# Interface edits in a minibinder against an Enterobacter tail fiber assembly protein

The target was a tail fiber assembly protein from Enterobacter.

Target sequence: MGYVYRPLTGGFYSDELEDEYRKSGTWPGFYVRVTDDDYKLLMNGQQNGKMIVPGKVPGKGLYPVLQDRPAVTGGKDAVANAEYDKIWRLSYATAAIAPLQDAVDIDEATEEERNLLLSWKKYRVALNRVDTSKAPAIEWPEKPSS

Starting binder: DDDEKKRKKLKKKVKRKKRQFKQLAKALKKFFKKMIKKARKKKKNGDNYKDVEKFIIQAYYRFRENLRELDEMLEEILRLKKKLQ

Co-folded model of the target and the binder:
């Protein structure tokens, strides 16, 4: 199994869900097929601070590759980028928490939902404690699974 | 029976994740607007052109990574819906 990569937006879409994507109208019109092994390498590289960009090798289309992020001049710009990353990660956590908190508030949450809520709240607390002034050397807490 | 309980649990999870997706899509739109506004302000303030260009490139690829996280939520929703078929 593999993925398709949409160079325009940077999205990866699992081949095994092609029928579901097409039924919902969200399958990309222009894409490059990517192997599972290359997908894993690309994701690992991004986790380690690289960017995934469309490649420019003739004959390979826009096959995705890893590239170093542009150097940021001055600590001010690195801090600002980290602050935007923190805002995004907090927004993600808030979206994950909201329906779980509602379920708890009306006493309809399962034990699994209560545990997941606790995990997301712990993650959000850790995020709020991240010191962005230490950018670009920031260690981001890991998202809960689910 | 047990299959019906499992099906109801799955439907509940799909509904939860759809709500999370909607909220995150709104957040991404706000975030994108903030990034555009910051880039315009840096140009207006006369920041060094090469520094503004580096900011824009970094911001663009960061936005693409955020959009990919939203796409991952959509993929999870589609996987769950497939199990309901």
């Amino acid at each position: 199994m593999g993925y398709v990569y949409r160079p325009l937006t940077g999205g990866f879409y699992s081949d095994e869900l092609e029928d579901e994507y097409r039924k919902s109208g969200t399958w990309p019109g222009f894409y490059v097929r990517v192997t599972d092994d290359d997908y894993k390498l690309l994701m690992n590289g991004q986790q380690n601070g690289k960017m995934i960009v469309p490649g420019k090798v003739p004959g390979k289309g826009l096959y995705p590759v890893l590239q170093d992020r542009p150097a940021v001049t001055g600590g001010k710009d690195a801090v600002a980028n980290a602050e935007y990353d923190k805002i995004w990660r907090l927004s993600y956590a808030t979206a994950a928490i909201a329906p779980l908190q509602d379920a708890v508030d009306i006493d309809e949450a399962t034990e699994e939902e209560r545990n997941l809520l606790l995990s997301w709240k712990k993650y959000r607390v850790a995020l709020n404690r991240v010191d962005t002034s230490k950018a670009p050397a920031i260690e981001w807490p890991e998202k809960p699974s689910s | 029976d047990d299959d019906e309980k499992k099906r109801k649990k799955l439907k509940k999870k799909v509904k939860r994740k759809k709500r999370q997706f909607k909220q995150l899509a709104k957040a991404l739109k706000k975030f994108f607007k903030k990034m555009i506004k910051k880039a315009r302000k840096k140009k207006k303030n006369g920041d060094n052109y090469k520094d503004v260009e580096k900011f824009i490139i970094q911001a663009y690829y960061r936005f693409r990574e955020n959009l990919r996280e939203l796409d991952e939520m959509l993929e999870e929703i589609l996987r769950l819906k497939k199990k309901l078929q």

Nothing was measured in the laboratory: every structure and every effect on binding was a computed prediction.

## K12R, R64Q and E69N

Binder Lys12, in helix 1, contacted target Glu108 and Glu113. In helix 2, Arg64 hydrogen-bonded to target Tyr5, Pro7 and Leu8, while Glu69 engaged target Trp88, Tyr92 and Lys143. Under these edits, predicted affinity moved sharply downward, and the starting design remained the reference. The mutant could not be placed reliably on the target, so its contacts offered no explanation.

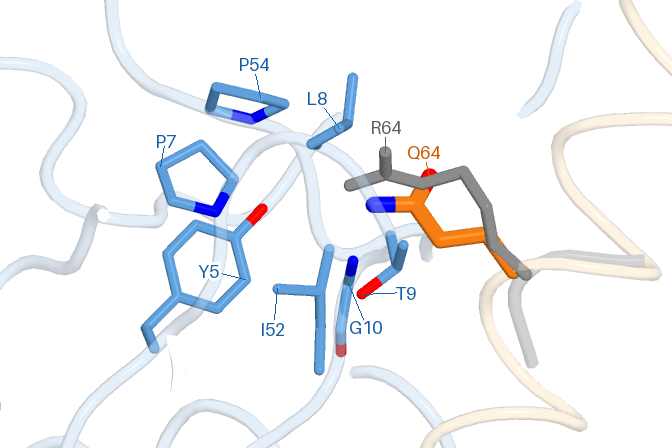
R64Q overlaid on the reference pose near target Tyr5, Pro7, Leu8 and Thr9, with the old side chain gray, the new one orange and target residues blue. In every panel, a dashed line is a polar contact in that particular model; the discussion ignores those that don't recur across predictions.

## Q20V

Gln20, in binder helix 1, lay against target Ala95, Ala96 and Pro99 and hydrogen-bonded to the Ala96 backbone. The predicted effect of Q20V on binding was favorable, and the mutant became the reference. Valine kept both alanine contacts, suggesting that a compact nonpolar side chain suited this patch better than an amide.

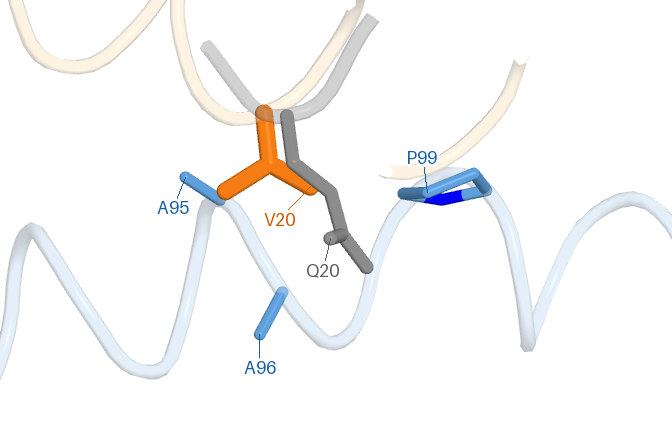
Q20V beside target Ala95, Ala96 and Pro99.

## K54F, L67I and E69Q

In binder helix 2, Lys54 had no stable partner, Leu67 touched target Thr9, and Glu69 engaged target Trp88, Tyr92 and Lys143. Modelled against the target, this mutant showed a loss in affinity and was discarded. Phe54 only grazed the target, and Ile67 retained its contact. Gln69 kept the Trp88 hydrogen bond but lost the Tyr92 packing and Lys143 salt bridge, a plausible cause that was not tested alone.

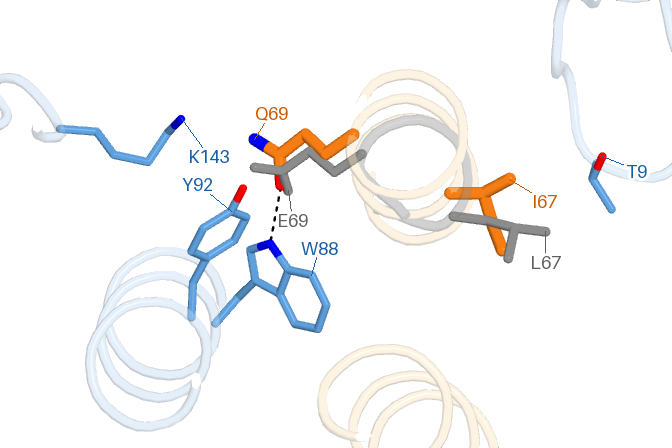
E69Q and L67I with target Thr9, Trp88, Tyr92 and Lys143.

## R68I

Arg68, in binder helix 2, hydrogen-bonded to the target's Gly10 backbone and Gln46. R68I rendered the binder far less potent in predicted binding and was not kept. No reliable bound arrangement emerged. Isoleucine cannot make those side-chain bonds, and its branched shape may also have fitted poorly.

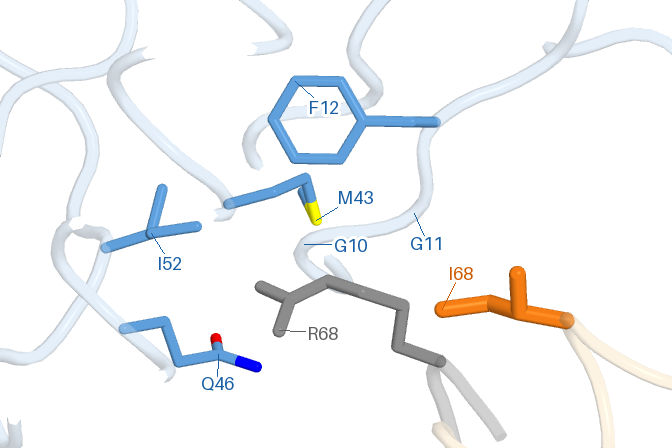
R68I overlaid on the reference pose near target Gly10, Phe12, Met43 and Gln46.

## R62I

Arg62, in binder helix 2, hydrogen-bonded to target Asn81 and rested against target Tyr84. Given R62I, predicted binding dropped steeply, and the reference stood. Isoleucine barely reached Asn81, suggesting that it lacked the reach and polarity this site favored.

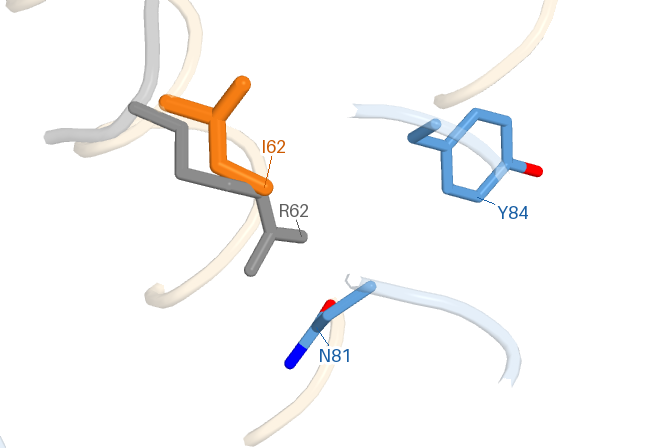
R62I beside target Asn81 and Tyr84.

## Y60Q, F63Y and E75R

In binder helix 2, Tyr60 bonded to the target's Leu8 backbone, Phe63 had no consistent contact, and Glu75 engaged target Ser14, Leu17 and Tyr21. Under these edits, computed affinity moved upward, and all three entered the reference.

The binder shifted on the target. Gln60 bonded to the backbone of target Pro7 and Leu8, Tyr63 met target Thr9 and Gly11 and hydrogen-bonded to Tyr13, and Arg75 formed a salt bridge with target Glu16. Binder Phe21 also gained contact with target Tyr21 and Ser24. Broader engagement of the target's N-terminal region probably helped, although no single edit could be credited.

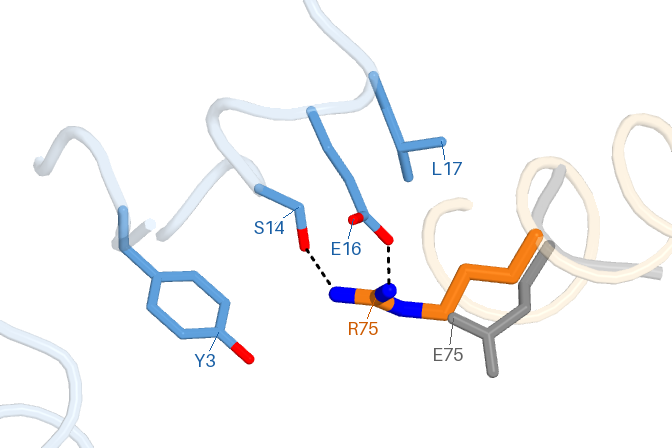
E75R near target Ser14, Glu16 and Leu17, with the old binder overlaid on the new pose.

## Y63W and L78K

In binder helix 2, Tyr63 contacted target Thr9, Gly11 and Tyr13, and Leu78 lay against target Leu17 and Glu20. The predicted effect on binding was detrimental, and neither edit was kept. Trp63 touched the same residues without the Tyr13 hydrogen bond, while Lys78 traded its packing for a bond to the target's Glu16 backbone. The indole's bulk or the lost packing could have been responsible.

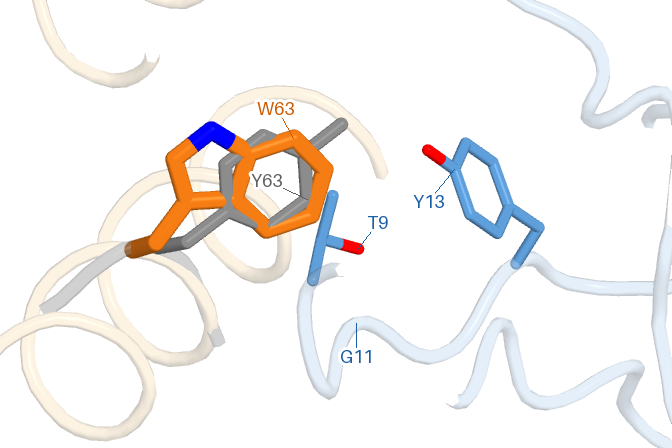
Y63W beside target Thr9, Gly11 and Tyr13.

## R19W and K29R

In binder helix 1, Arg19 touched target Pro99 and paired with Asp102, while Lys29 bonded to the target's Gly25 backbone. Modelled against the target, the mutant showed essentially no change in affinity and was not adopted. Arg29 preserved its bond. Trp19 kept the Pro99 contact and bonded to the target's Ala95 backbone, perhaps offsetting the lost salt bridge.

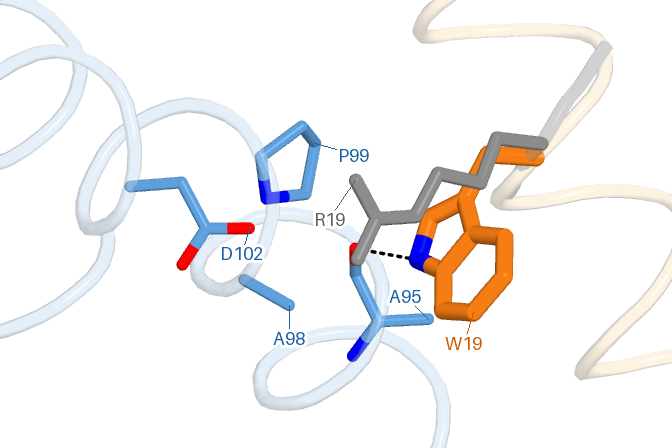
R19W with target Ala95, Pro99 and Asp102.

## D47G, R64Q and R68A

Asp47, in the binder's loop, had no stable target contact. In helix 2, Arg64 hydrogen-bonded to target Gly10, Gln46 and Ile52 and lay against Phe12 and Met43; binder Arg68 also touched Met43. The edits rendered the binder less potent in predicted binding and were dropped. Gln64 reached only Gly10, and Gly47 and Ala68 held no contacts. Shortening both arginines probably left this site underfilled.

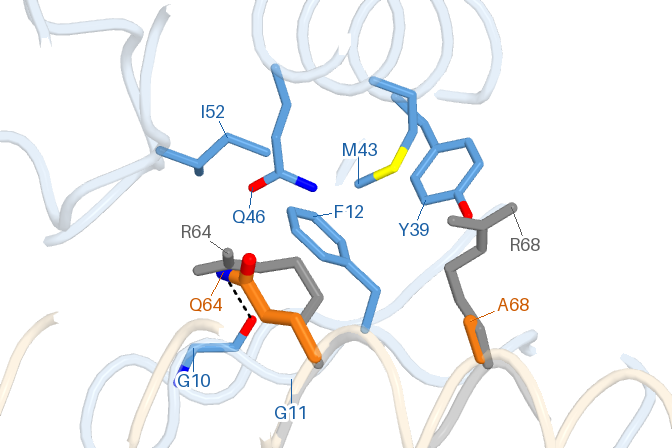
R64Q and R68A with target Gly10, Phe12, Met43, Gln46 and Ile52.

## D71E and L78K

In binder helix 2, Asp71 hydrogen-bonded to target Ser14 and Tyr21, and Leu78 touched target Leu17 and Glu20. Given these edits, predicted binding stayed about level, and the reference was unchanged. Glu71 kept both partners, while Lys78 contacted target Glu16 and Glu20. The apparent tolerance of L78K pointed to Y63W as the likelier cause of the earlier paired loss.

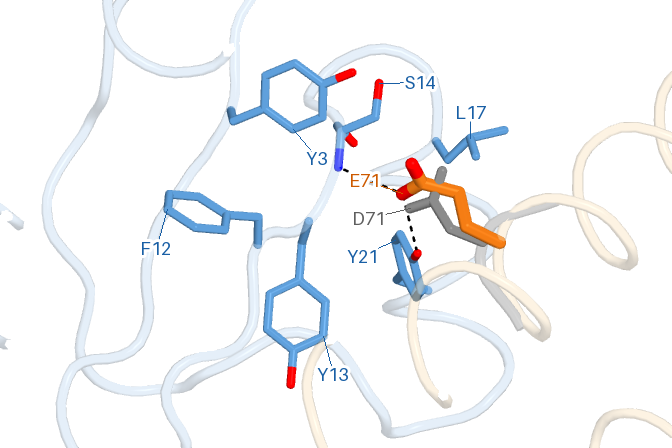
D71E beside target Ser14, Leu17 and Tyr21.

## R64M

Binder Arg64 combined packing with hydrogen bonds to the target's Gln46 and the backbones of Gly10 and Ile52. Under R64M alone, predicted affinity moved downward, so arginine was retained. Methionine lay against target Gly10, Phe12 and Gln46 without bonding to them, suggesting that packing could not replace the polar contacts.

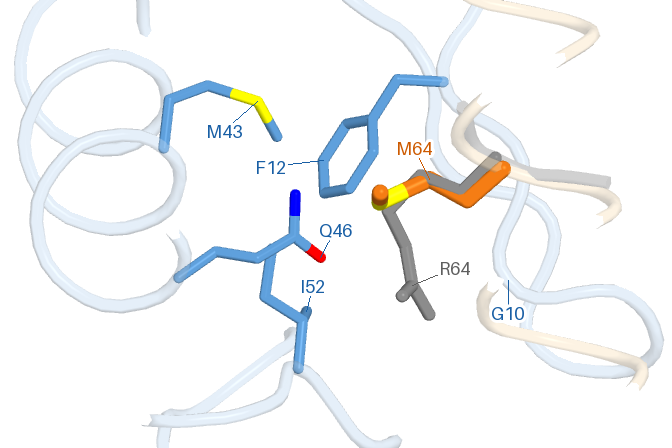
R64M with target Gly10, Phe12, Gln46 and Ile52.

## R62H, R64Q and L78Y

In binder helix 2, Arg62 now formed a salt bridge with target Asp85, Arg64 bonded to target Gly10, Gln46 and Ile52, and Leu78 touched target Leu17 and Glu20. The computed effect on binding was roughly neutral, and the edits were not carried forward. His62 hydrogen-bonded to target Asn81 and Asp85, Gln64 bonded to Gly10 and Gln46, and Tyr78 kept Leu17. Unlike the earlier nonpolar replacements at 62 and 64, these preserved hydrogen bonding, which may explain the tolerance.

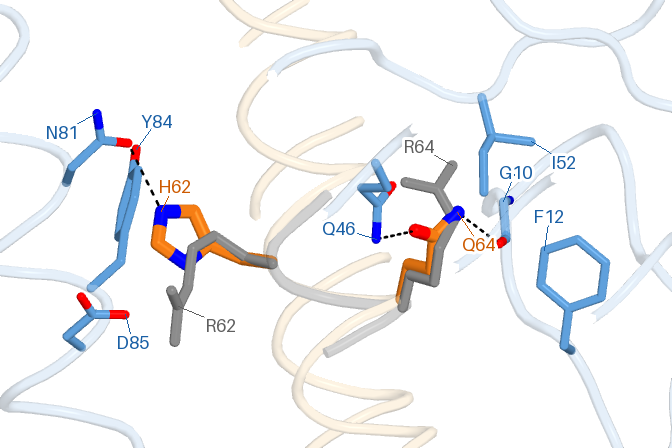
R64Q and R62H with target Gly10, Gln46, Asn81 and Asp85.

## K12R and Q58I

Lys12, in binder helix 1, paired with target Glu113, while Gln58, in helix 2, only brushed target Asn81. Modelled against the target, this mutant showed a gain in affinity and became the reference. Arg12 kept the salt bridge and added a bond to the target's Glu108 backbone. Ile58 settled against target Asp77 and Tyr84, and binder Tyr61 and Arg62 gained contacts with Asn81. Closer packing along this target helix may have helped, but the two edits were not separated.

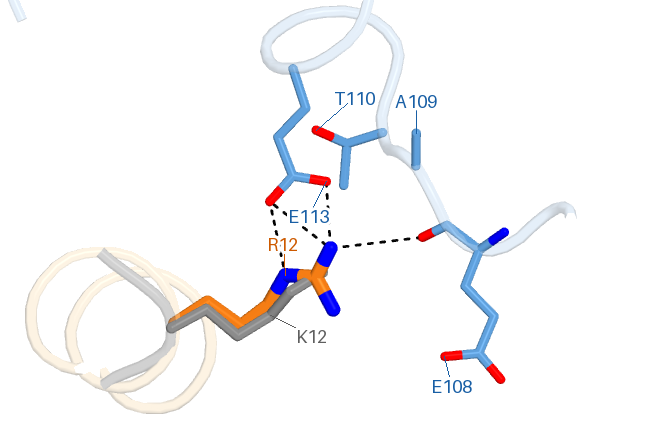
K12R beside target Glu108 and Glu113.

## F21Y and R64M

Phe21, in binder helix 1, rested against target Tyr21 and Ser24, and binder Arg64 bonded to target Gly10 and Gln46. The edits rendered the binder less potent in predicted binding and were discarded. The new tyrosine bonded to Ser24 but lost the aromatic contact. Met64 again made no hydrogen bonds, and its earlier result alone made it the likelier cause.

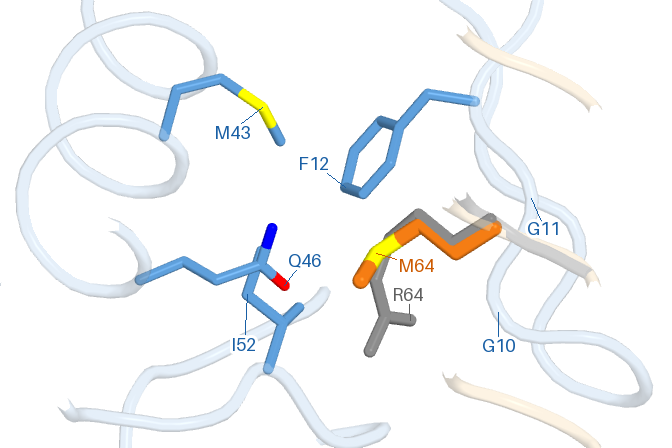
R64M beside target Gly10, Phe12, Gln46 and Ile52.

## L24K, N66D and K81R

Leu24, in binder helix 1, nestled among target Trp88, Ser91, Tyr92 and Ala95. In helix 2, Asn66 touched target Trp88, and Lys81 paired with target Glu20 near the like-charged Lys23. Given these edits, predicted binding dropped sharply, and the reference stood. The binder shifted, and Lys24 and Asp66 disengaged, whereas Arg81 kept the same neighbors. Placing charges against the aromatic patch was the probable cost.

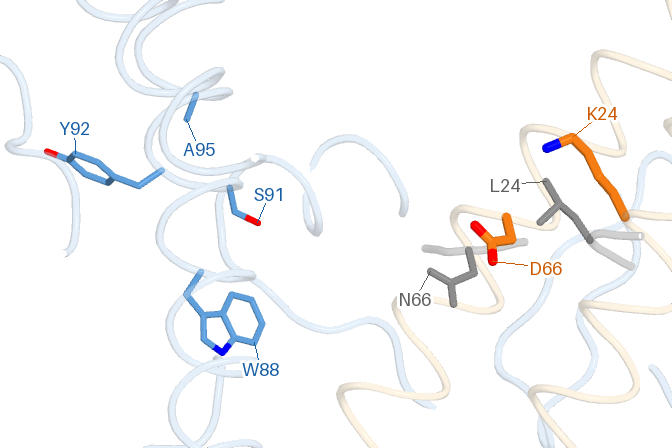
L24K and N66D with target Trp88, Ser91, Tyr92 and Ala95.

## K5A and K38V

In binder helix 1, Lys5 had no stable partner and Lys38 only skimmed target Tyr84. Under these edits, predicted affinity hardly moved, and neither was adopted. Neither new residue engaged the target, consistent with both positions being peripheral.

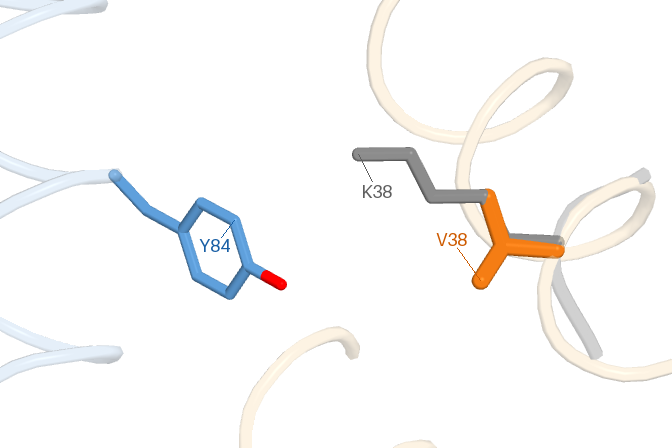
K38V near target Tyr84.

## V20E, N66M and R75M

Binder Val20 touched target Ala95, Asn66 touched target Trp88, and Arg75 engaged target Ser14, Glu16 and Leu17. The predicted effect on binding was strongly detrimental, and the edits were dropped. Glu20 and Met66 of the binder lost contact, while Met75 kept its packing but lost the hydrogen bond and salt bridge. A charge facing the alanine patch was one plausible cause, although all three edits may have contributed.

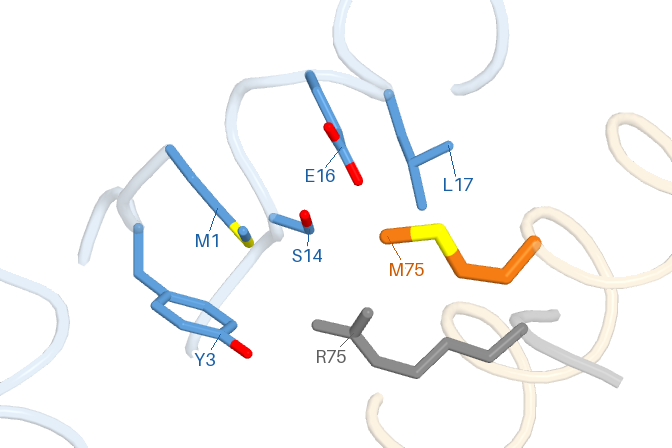
R75M beside target Ser14, Glu16 and Leu17.

## K17Y and Y63F

Lys17, in binder helix 1, grazed target Ser146, and binder Tyr63 contacted target Thr9, Gly11 and Tyr13. Modelled against the target, the mutant showed no appreciable change in affinity and was not adopted. Tyr17 remained marginal. Phe63 kept the packing without the Tyr13 hydrogen bond, suggesting that the ring mattered more than its hydroxyl.

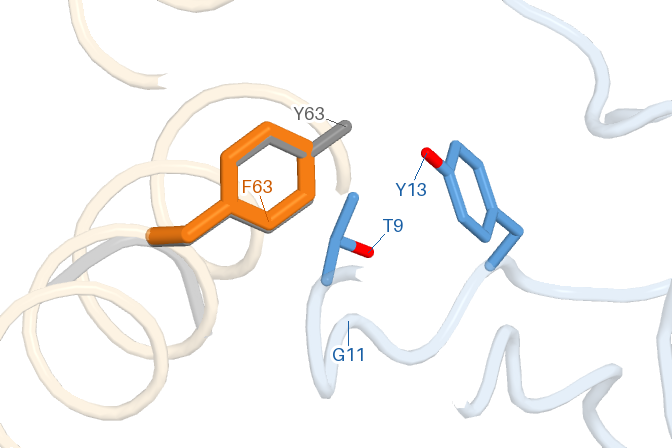
Y63F beside target Thr9, Gly11 and Tyr13.

## Final design and predicted target preferences

The best design carried K12R, Q20V, Q58I, Y60Q, F63Y and E75R, and its predicted binding was far better than that of the starting binder.

Final sequence: DDDEKKRKKLKRKVKRKKRVFKQLAKALKKFFKKMIKKARKKKKNGDNYKDVEKFIIIAQYRYRENLRELDEMLREILRLKKKLQ

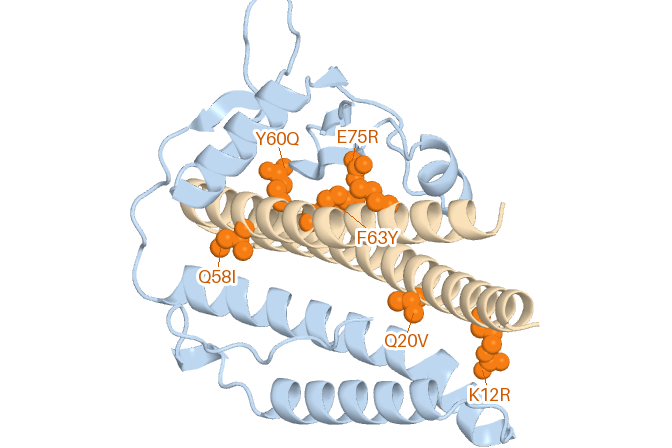
The final complex, with the target pale blue, the binder pale orange and side chains that differ from the start as orange spheres.

The clearest evidence came from single edits. The predictions favored a small nonpolar residue at binder position 20, facing target Ala95, and arginine over the nonpolar replacements tried at 62, 64 and 68. Position 62 faced target Asn81 and Asp85, while 64 and 68 faced the site around target Gly10, Met43 and Gln46. Histidine at 62 and glutamine at 64 were tolerated in one mutant that preserved hydrogen bonding.

Combined edits gave less certain support for binder Leu24, Asn66 and Glu69 around target Trp88, Ile58 against target Tyr84, and Arg12 beside target Glu113. Along the target's N-terminal region, the predictions favored the combination of binder Gln60, Tyr63 and Arg75, with phenylalanine tolerated at 63. Positions 5, 17, 19, 29, 38, 71 and 78 accepted substitutions in mutants with little predicted change.

The predictions argued chiefly against replacing the central arginines with nonpolar residues and, more tentatively, against charges at 20, 24 or 66, tryptophan at 63, and removing the charge at 69 or 75.